Side-chain substitutions in a minibinder against a streptococcal DUF3958 protein

The target is a DUF3958 family protein from Streptococcus plurextorum: MTNQNVTSLEQSLKSKEEGLRRAKERLQVMQDDYEEVSRKSQRFLREVSEMMMGSEDSFYFQDLADQDQETSRKVHRYFQEAEEELNQSMKRLEGEKENLASLKQKQEEDSYGR

The starting design is a minibinder of 72 residues: MKEKEEESDEEMEKIIKGFKGKDKAVDEILEKIKKAPDPEERKKQVKKFQDLNKKFDELFEEFAEESRRRRR

Computed backbone of the complex, before any changes:
């Protein structure tokens, strides 16, 4: 292993780490944006239900509310899965960084022990 | 690798625009319901909300499936 190969690997790992950090931040922003839309949708359904109380259509509005909650569960499940996968990728990256540290130590030992 | 990240960013931006578009549309629909002169106009606006939810669900499901496929 030359210094050039170790430096190239180190730069690659730093790039990967930055990419994963940015992906996690963007995922959190998406989740926050969806939560805001979800709260508005739920408020909408409550306000409309109150305006239409006693109407023949009350079952229809309940069905819409149930559909909206099912959508919310699907979106939350997606975000949970995506975050767990990012966390697993960060764990794998930590292992790669430990391998890099071992390569650096071996390189120094080889240089010293000539 | 750079092209892959740019495609992912574009898909995420499209979904974020979809969230913001839905957010604005819900506000507009609610205001029209509050101003509606009769129950039939209110029903019309509630139907618009249902259609909006359907389109968003389809868009998000396609996005989520494609996103899962890429991560595997």
């Amino acid at each position: 292993m030359t210094n050039q190969n170790v430096t190239s690997l180190e730069q690659s790992l730093k790039s990967k780490e930055e990419g994963l950090r940015r992906a996690k931040e963007r995922l959190q922003v998406m989740q926050d944006d969806y939560e805001e839309v979800s709260r508005k949708s739920q408020r909408f359904l409550r306000e409309v239900s109150e305006m239409m109380m006693g109407s023949e259509d009350s079952f229809y509005f309940q069905d819409l509310a149930d559909q909206d909650q099912e959508t919310s569960r699907k979106v939350h499940r997606y975000f949970q899965e995506a975050e767990e996968e990012l966390n697993q990728s960060m764990k794998r990256l930590e292992g790669e960084k430990e391998n890099l540290a071992s390569l650096k130590q071996k390189q120094e030992e080889d240089s010293y022990g000539r | 690798m750079k092209e892959k990240e740019e495609e992912s960013d574009e898909e995420m931006e499209k979904i974020i625009k979809g969230f913001k578009g839905k957010d604005k549309a819900v506000d507009e629909i609610l205001e029209k319901i509050k101003k509606a002169p009769d129950p039939e106009e209110r029903k019309k606006q509630v139907k618009k909300f249902q259609d909006l939810n359907k389109k968003f669900d389809e868009l998000f499901e396609e996005f989520a499936e494609e996103s899962r496929r890429r991560r595997r």

The site is a long helical surface of the target. The binder's first helix runs past target residues R26, M30, K40 and F44, and its second past Y60, T71, Y78 and E85. All structures and outcomes described here come from computation, and none has been measured. Each candidate is built from, and compared with, the best design so far, called the template.

Introducing F19Y into the binder decreases its predicted affinity. The original F19, in the first helix, lies against the target's M30, D33 and Y34. The candidate cannot be placed reliably on the target, but the added hydroxyl may be costly to bury in partly nonpolar surroundings.

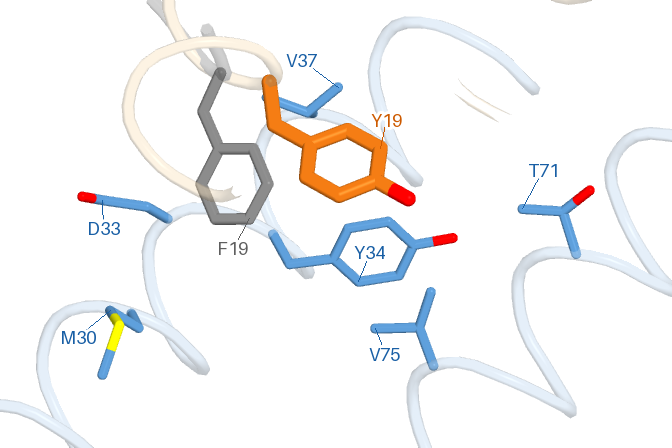
F19Y near target M30, D33 and Y34, with the old side chain gray, the new one orange and target residues blue. Only one of the repeated predictions is pictured each time, with dashes for its possible hydrogen bonds; the text goes by what most predictions agree on, which may be fewer bonds.

L30A renders the binder less potent at binding in the prediction. Further along the first helix, L30 covers the target's F44 and E47. The new arrangement is uncertain, although alanine presumably leaves more of the F44 ring exposed.

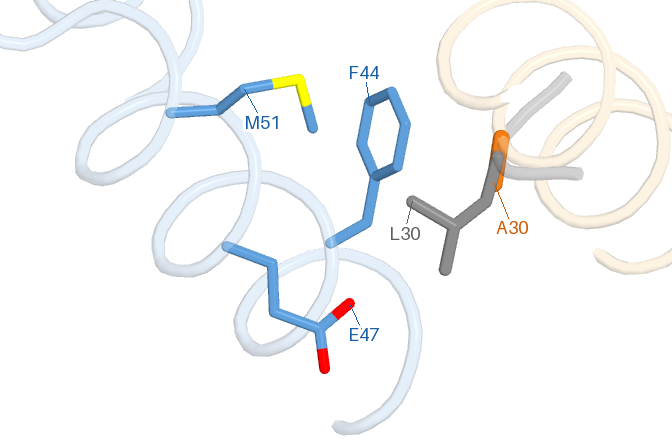
L30A beside target F44, E47 and M51.

With K22A, predicted binding worsens sharply. The binder's K22 rests against the target's V37, a reminder that lysine offers a hydrocarbon stem as well as a charge. Losing that stem may matter, but no dependable model emerges to account for so large an effect.

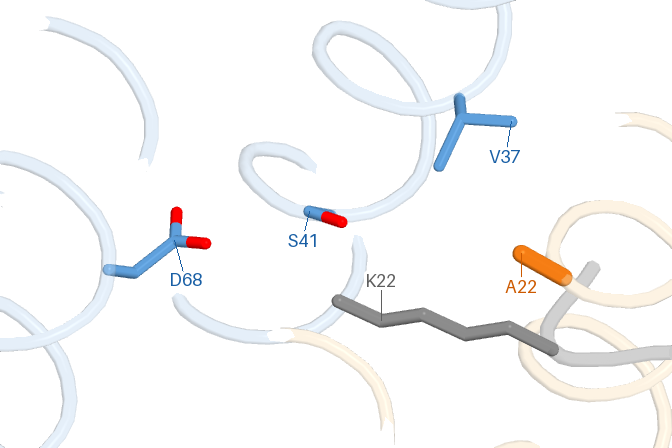
K22A with target V37, S41 and D68.

Judged against the template, R42A confers diminished predicted binding. R42, in the binder's second helix, has no persistent partner on the target, and the candidate's position is unresolved. The contacts do not explain this result.

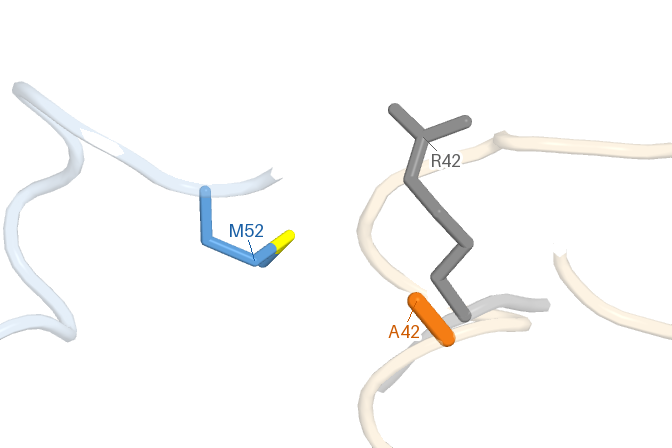
R42A near target M52, with the variant laid onto the template's pose.

If I33L+R42F+N53Q+D57A is adopted, the template is expected to remain the better binder. In the template, I33 meets the target's F44 and M51, N53 grazes its D68, and the binder's D57 hydrogen-bonds to T71. Alanine cannot make that bond, but with simultaneous changes and no trustworthy structure, the loss cannot be assigned to any one substitution.

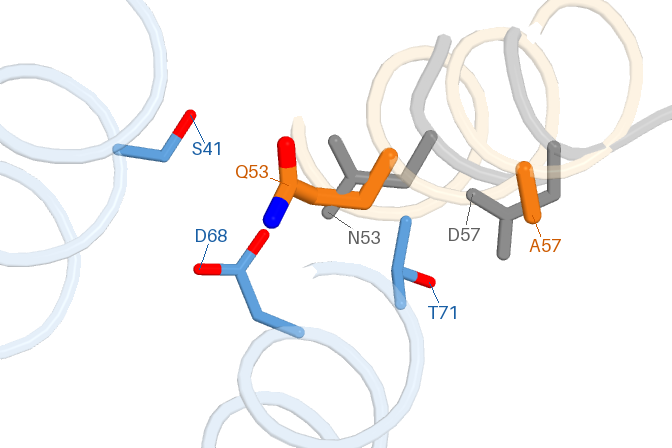
N53Q and D57A near target S41, D68 and T71, with the variant laid onto the template's pose.

The sequence containing F19Y+K43Y+N53Y+R71A is predicted to bind far more loosely. It repeats the unfavorable F19Y and removes the charges through which K43 pairs with the target's D57, and R71 with its E85. The complex is again poorly defined, and the individual contributions are unknown.

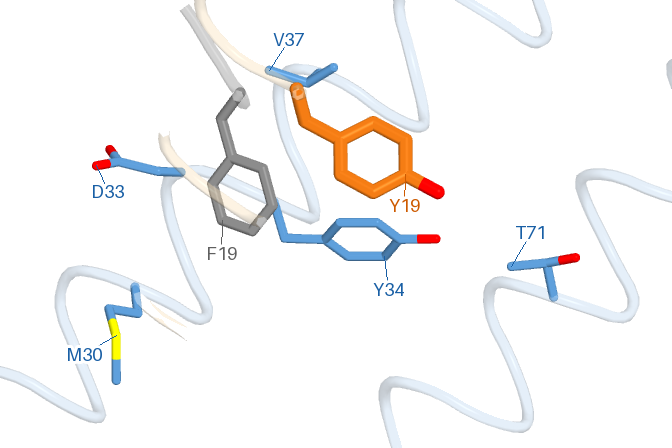
F19Y in this combination, with target M30, D33 and Y34.

Introducing R71K lowers the computed affinity. At the end of the second helix, R71 lies across the target's A82 and E85 and forms a salt bridge with the latter. Lysine keeps the charge, so arginine's reach and broad guanidinium group may be what counts, though the candidate's geometry is too uncertain to confirm this.

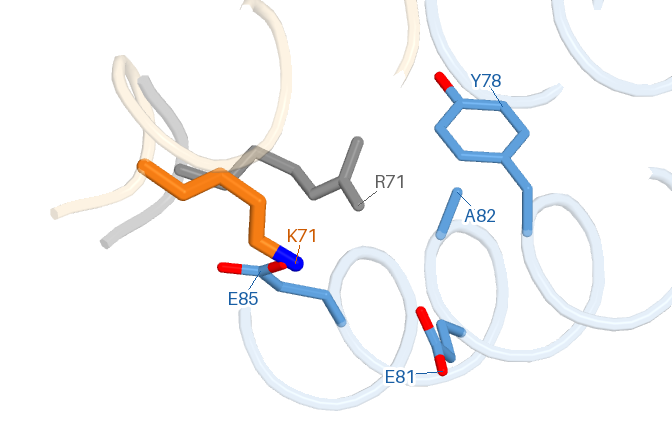
R71K near target E81, A82 and E85, with the variant laid onto the template's pose.

D57S makes the binder less potent in the model. The binder's D57 both touches and hydrogen-bonds to the target's T71. No reliable placement is found for serine, which is shorter and uncharged and may be a poorer partner for the threonine hydroxyl.

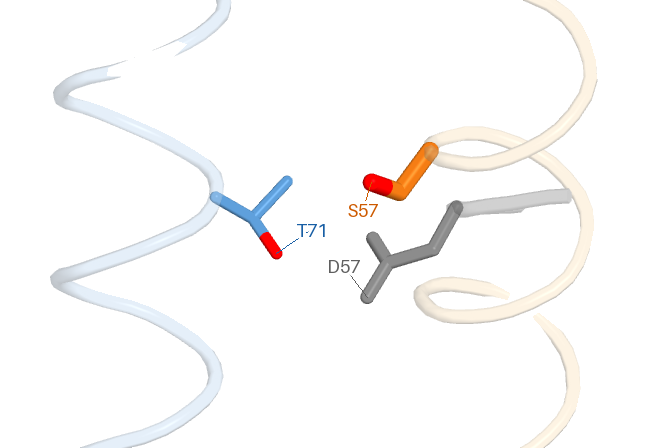
D57S opposite target T71.

With V46W, predicted binding deteriorates greatly. V46, in the second helix, sits against the target's F61. Tryptophan is probably too bulky for this space, although the model settles on no clear arrangement.

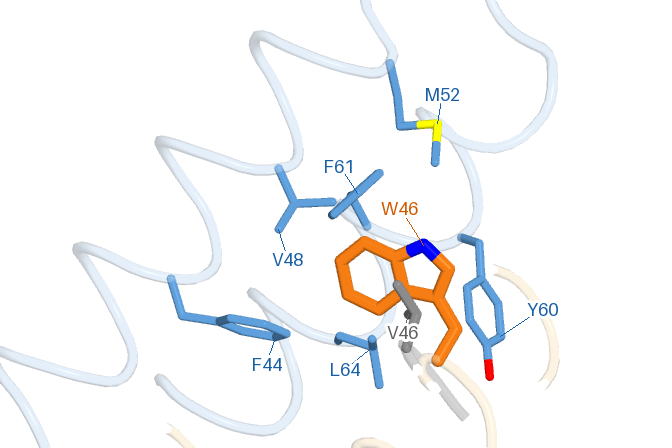
V46W among target F44, V48, M52, Y60 and F61.

Relative to the template, K43L confers improved predicted binding. The binder's K43 forms a salt bridge with the target's D57, whereas leucine lies against both that aspartate and Y60. Nearby, the binder's R42 now reaches the target's M52, and K47 reaches Y60. Nonpolar contact with the aromatic ring seems to be worth more than the ion pair. This candidate becomes the template.

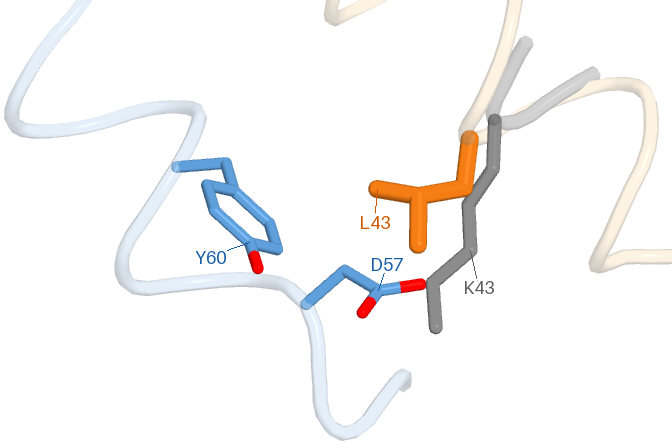
K43L beside target D57 and Y60.

If M12Y is added, the template is predicted to be outperformed by a wide margin. Early in the first helix, tyrosine meets the same target residues as methionine, R26 and M30, and a salt bridge appears between the binder's K20 and the target's D33. A flat ring may lie better along the arginine, although unchanged partners leave the size of the gain partly unexplained. M12Y is carried forward with K43L.

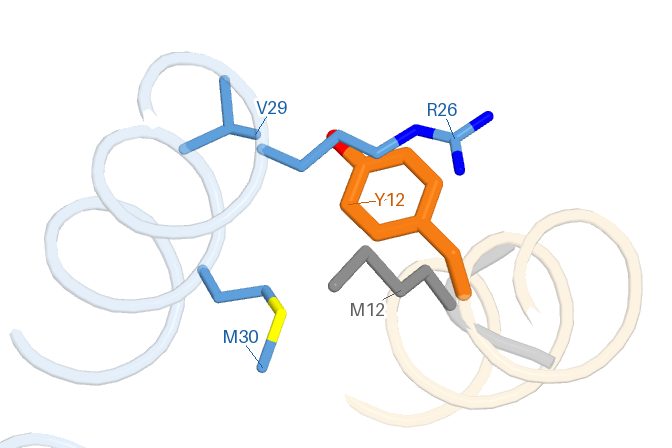
M12Y with target R26, V29 and M30.

On this template, the sequence containing F19Y is modelled as binding much more loosely. Tyrosine retains the contacts with the target's M30, D33 and Y34, but the binder's K20 loses its bridge to D33, and its V26 and D27 no longer lie against K40. Accommodating the hydroxyl may disturb the seating of the first helix, consistent with the earlier loss.

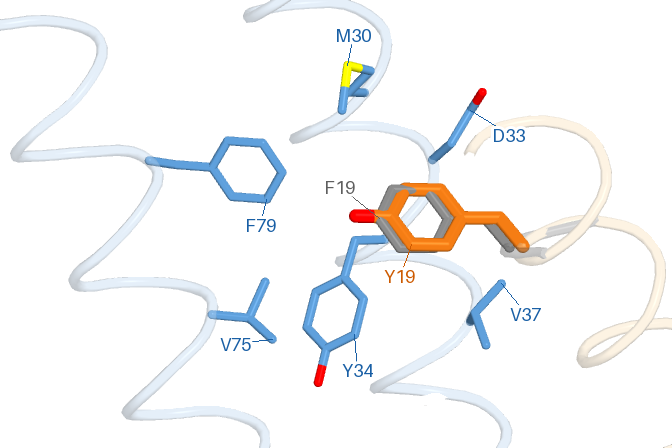
F19Y on the updated template, with target M30, D33, Y34 and F79.

Introducing F60M decreases the predicted affinity. Methionine, like phenylalanine, meets the target's V75 and Y78, and new contacts form elsewhere, including that of the binder's F19 with the target's F79. However, the binder's F63 leaves M30, and S67 loses its contact and hydrogen bond with Y78. The rigid ring may help hold this stretch of the second helix in place.

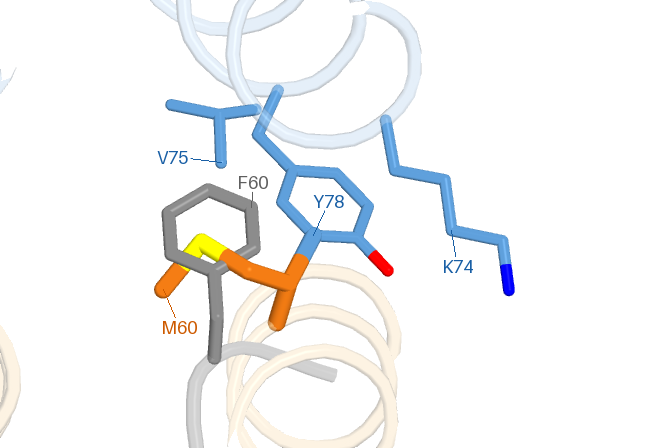
F60M against target K74, V75 and Y78.

I16V leaves the binder about equally potent in the prediction. I16 rests on the target's M30, while the shorter valine only brushes M30 and D33, and the binder's D23 gains contact with V37. The position appears to tolerate slight trimming, and the template keeps isoleucine.

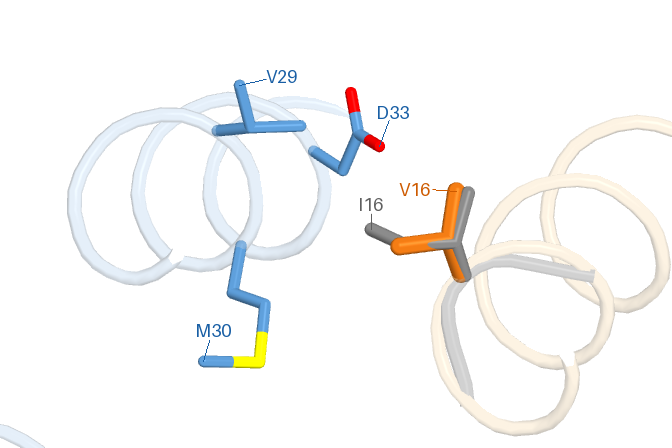
I16V near target V29, M30 and D33.

With F19Y+L30A+Q50D+F63Y, predicted binding worsens markedly. Both new tyrosines lose the contact their phenylalanines made with the target's M30. A30 still touches F44, and D50 keeps the hydrogen bond to the target's Y60 but no longer lies against it. The binder's K22 gains a salt bridge to D68, while R68 loses its own to the target's E81. Uncovering M30 is a plausible cost, but F19Y and L30A are each unfavorable alone, so the other substitutions cannot be judged.

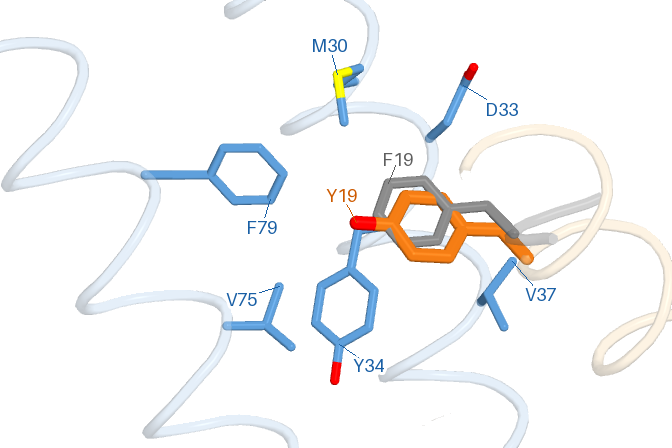
F19Y within this set of substitutions, with target M30, D33 and Y34.

Compared with the template, D23T+V26W+L30N+I33M confers greatly diminished predicted binding. The binder's D23 pairs with the target's K40, while V26, L30 and I33 form a nonpolar strip over F44. The candidate has no credible docked structure. Crowding by tryptophan and the polarity of asparagine are both possible causes, and neither is isolated.

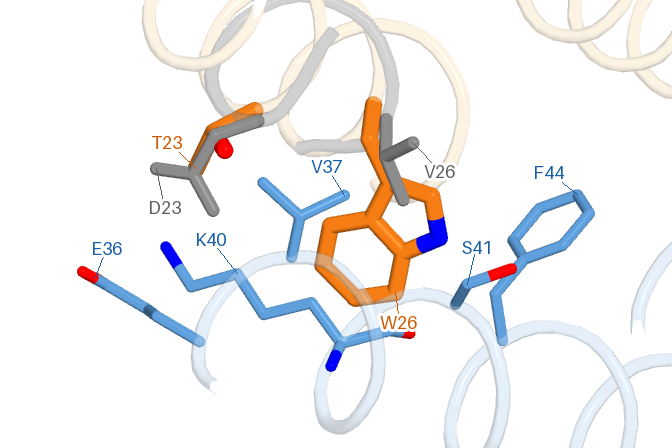
V26W and D23T near target E36, V37, K40 and F44.

If K20R+D23A+V26I+Q50E is adopted, the template is expected to be surpassed. R20 keeps the salt bridge to the target's D33 and also lies against it. A23 gives up the bridge to K40 but removes a negative charge close to the target's E36, and I26 adds S41 to its contacts with K40 and F44. E50 preserves glutamine's hydrogen bond to Y60 and its contacts with Y60 and L64, though it brings a like charge near D63. The binder's D57 loses a bridge to K74 and gains contact with T71. A closer fit and relief of repulsion at E36 may outweigh the costs, but the credit belongs to the set, which is carried forward whole.

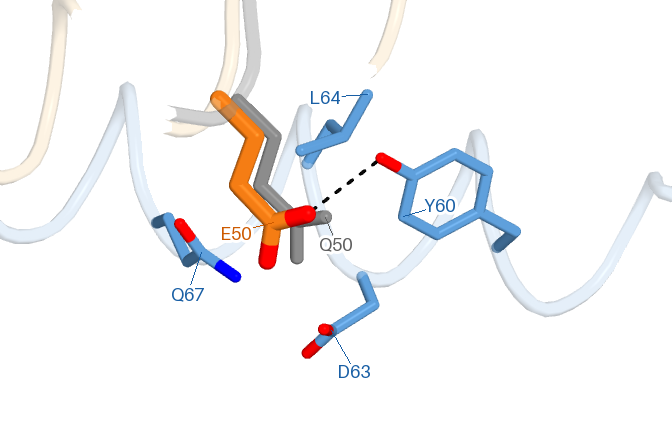
Q50E with target Y60, D63, L64 and Q67.

The sequence containing S8R is predicted to bind with essentially unchanged tightness. In the loop before the first helix, both serine and arginine only skim the target's R26. The binder's Y12 gains contact with M30, while E7 loses a backbone hydrogen bond to R26. The side chain seems peripheral, and the template is retained.

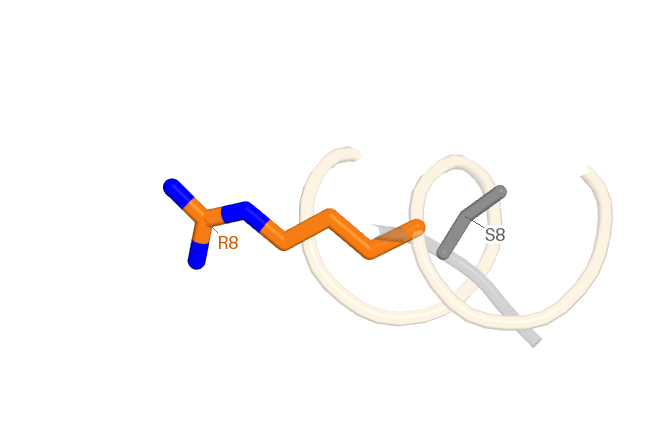
S8R, with no target residue close enough to be drawn.

The best design overall carries M12Y+K20R+D23A+V26I+K43L+Q50E. It has a confidently modelled interface and is predicted to bind far better than the starting design.

Its sequence is: MKEKEEESDEEYEKIIKGFRGKAKAIDEILEKIKKAPDPEERLKQVKKFEDLNKKFDELFEEFAEESRRRRR

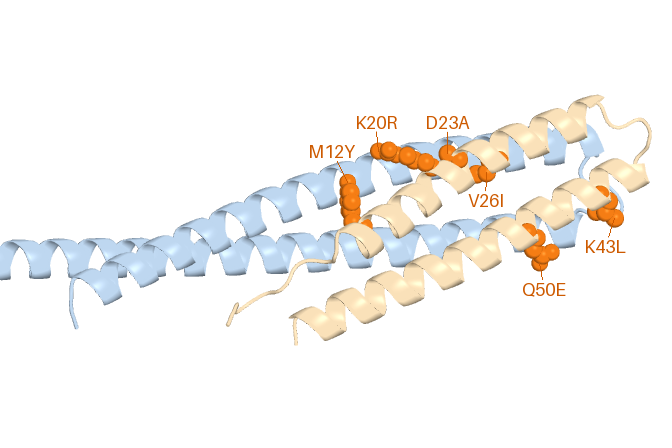
The final complex, with the target pale blue, the binder pale orange and side chains that differ from the start as orange spheres.

The predictions favor a binder that covers this target's exposed nonpolar side chains with both helices. On the first, they favor tyrosine at position 12 against the target's R26, phenylalanine at 19 against M30 and Y34, lysine at 22 over V37, and an aliphatic strip at 26, 30 and 33 over F44. On the second, they favor leucine at 43 and a compact valine at 46 beside the target's Y60 and F61, and phenylalanine at 60 against V75 and Y78. Polar support comes from the binder's D57 at T71 and R71 at E85, while R20, A23, I26 and E50 are supported only as a group. Positions 8 and 16 allow some latitude. The changes to avoid, by these predictions, are a hydroxyl on the ring at 19, great bulk at 46, methionine at 60, lysine at 71, and shortening of the side chains at 22, 30, 42 and 57.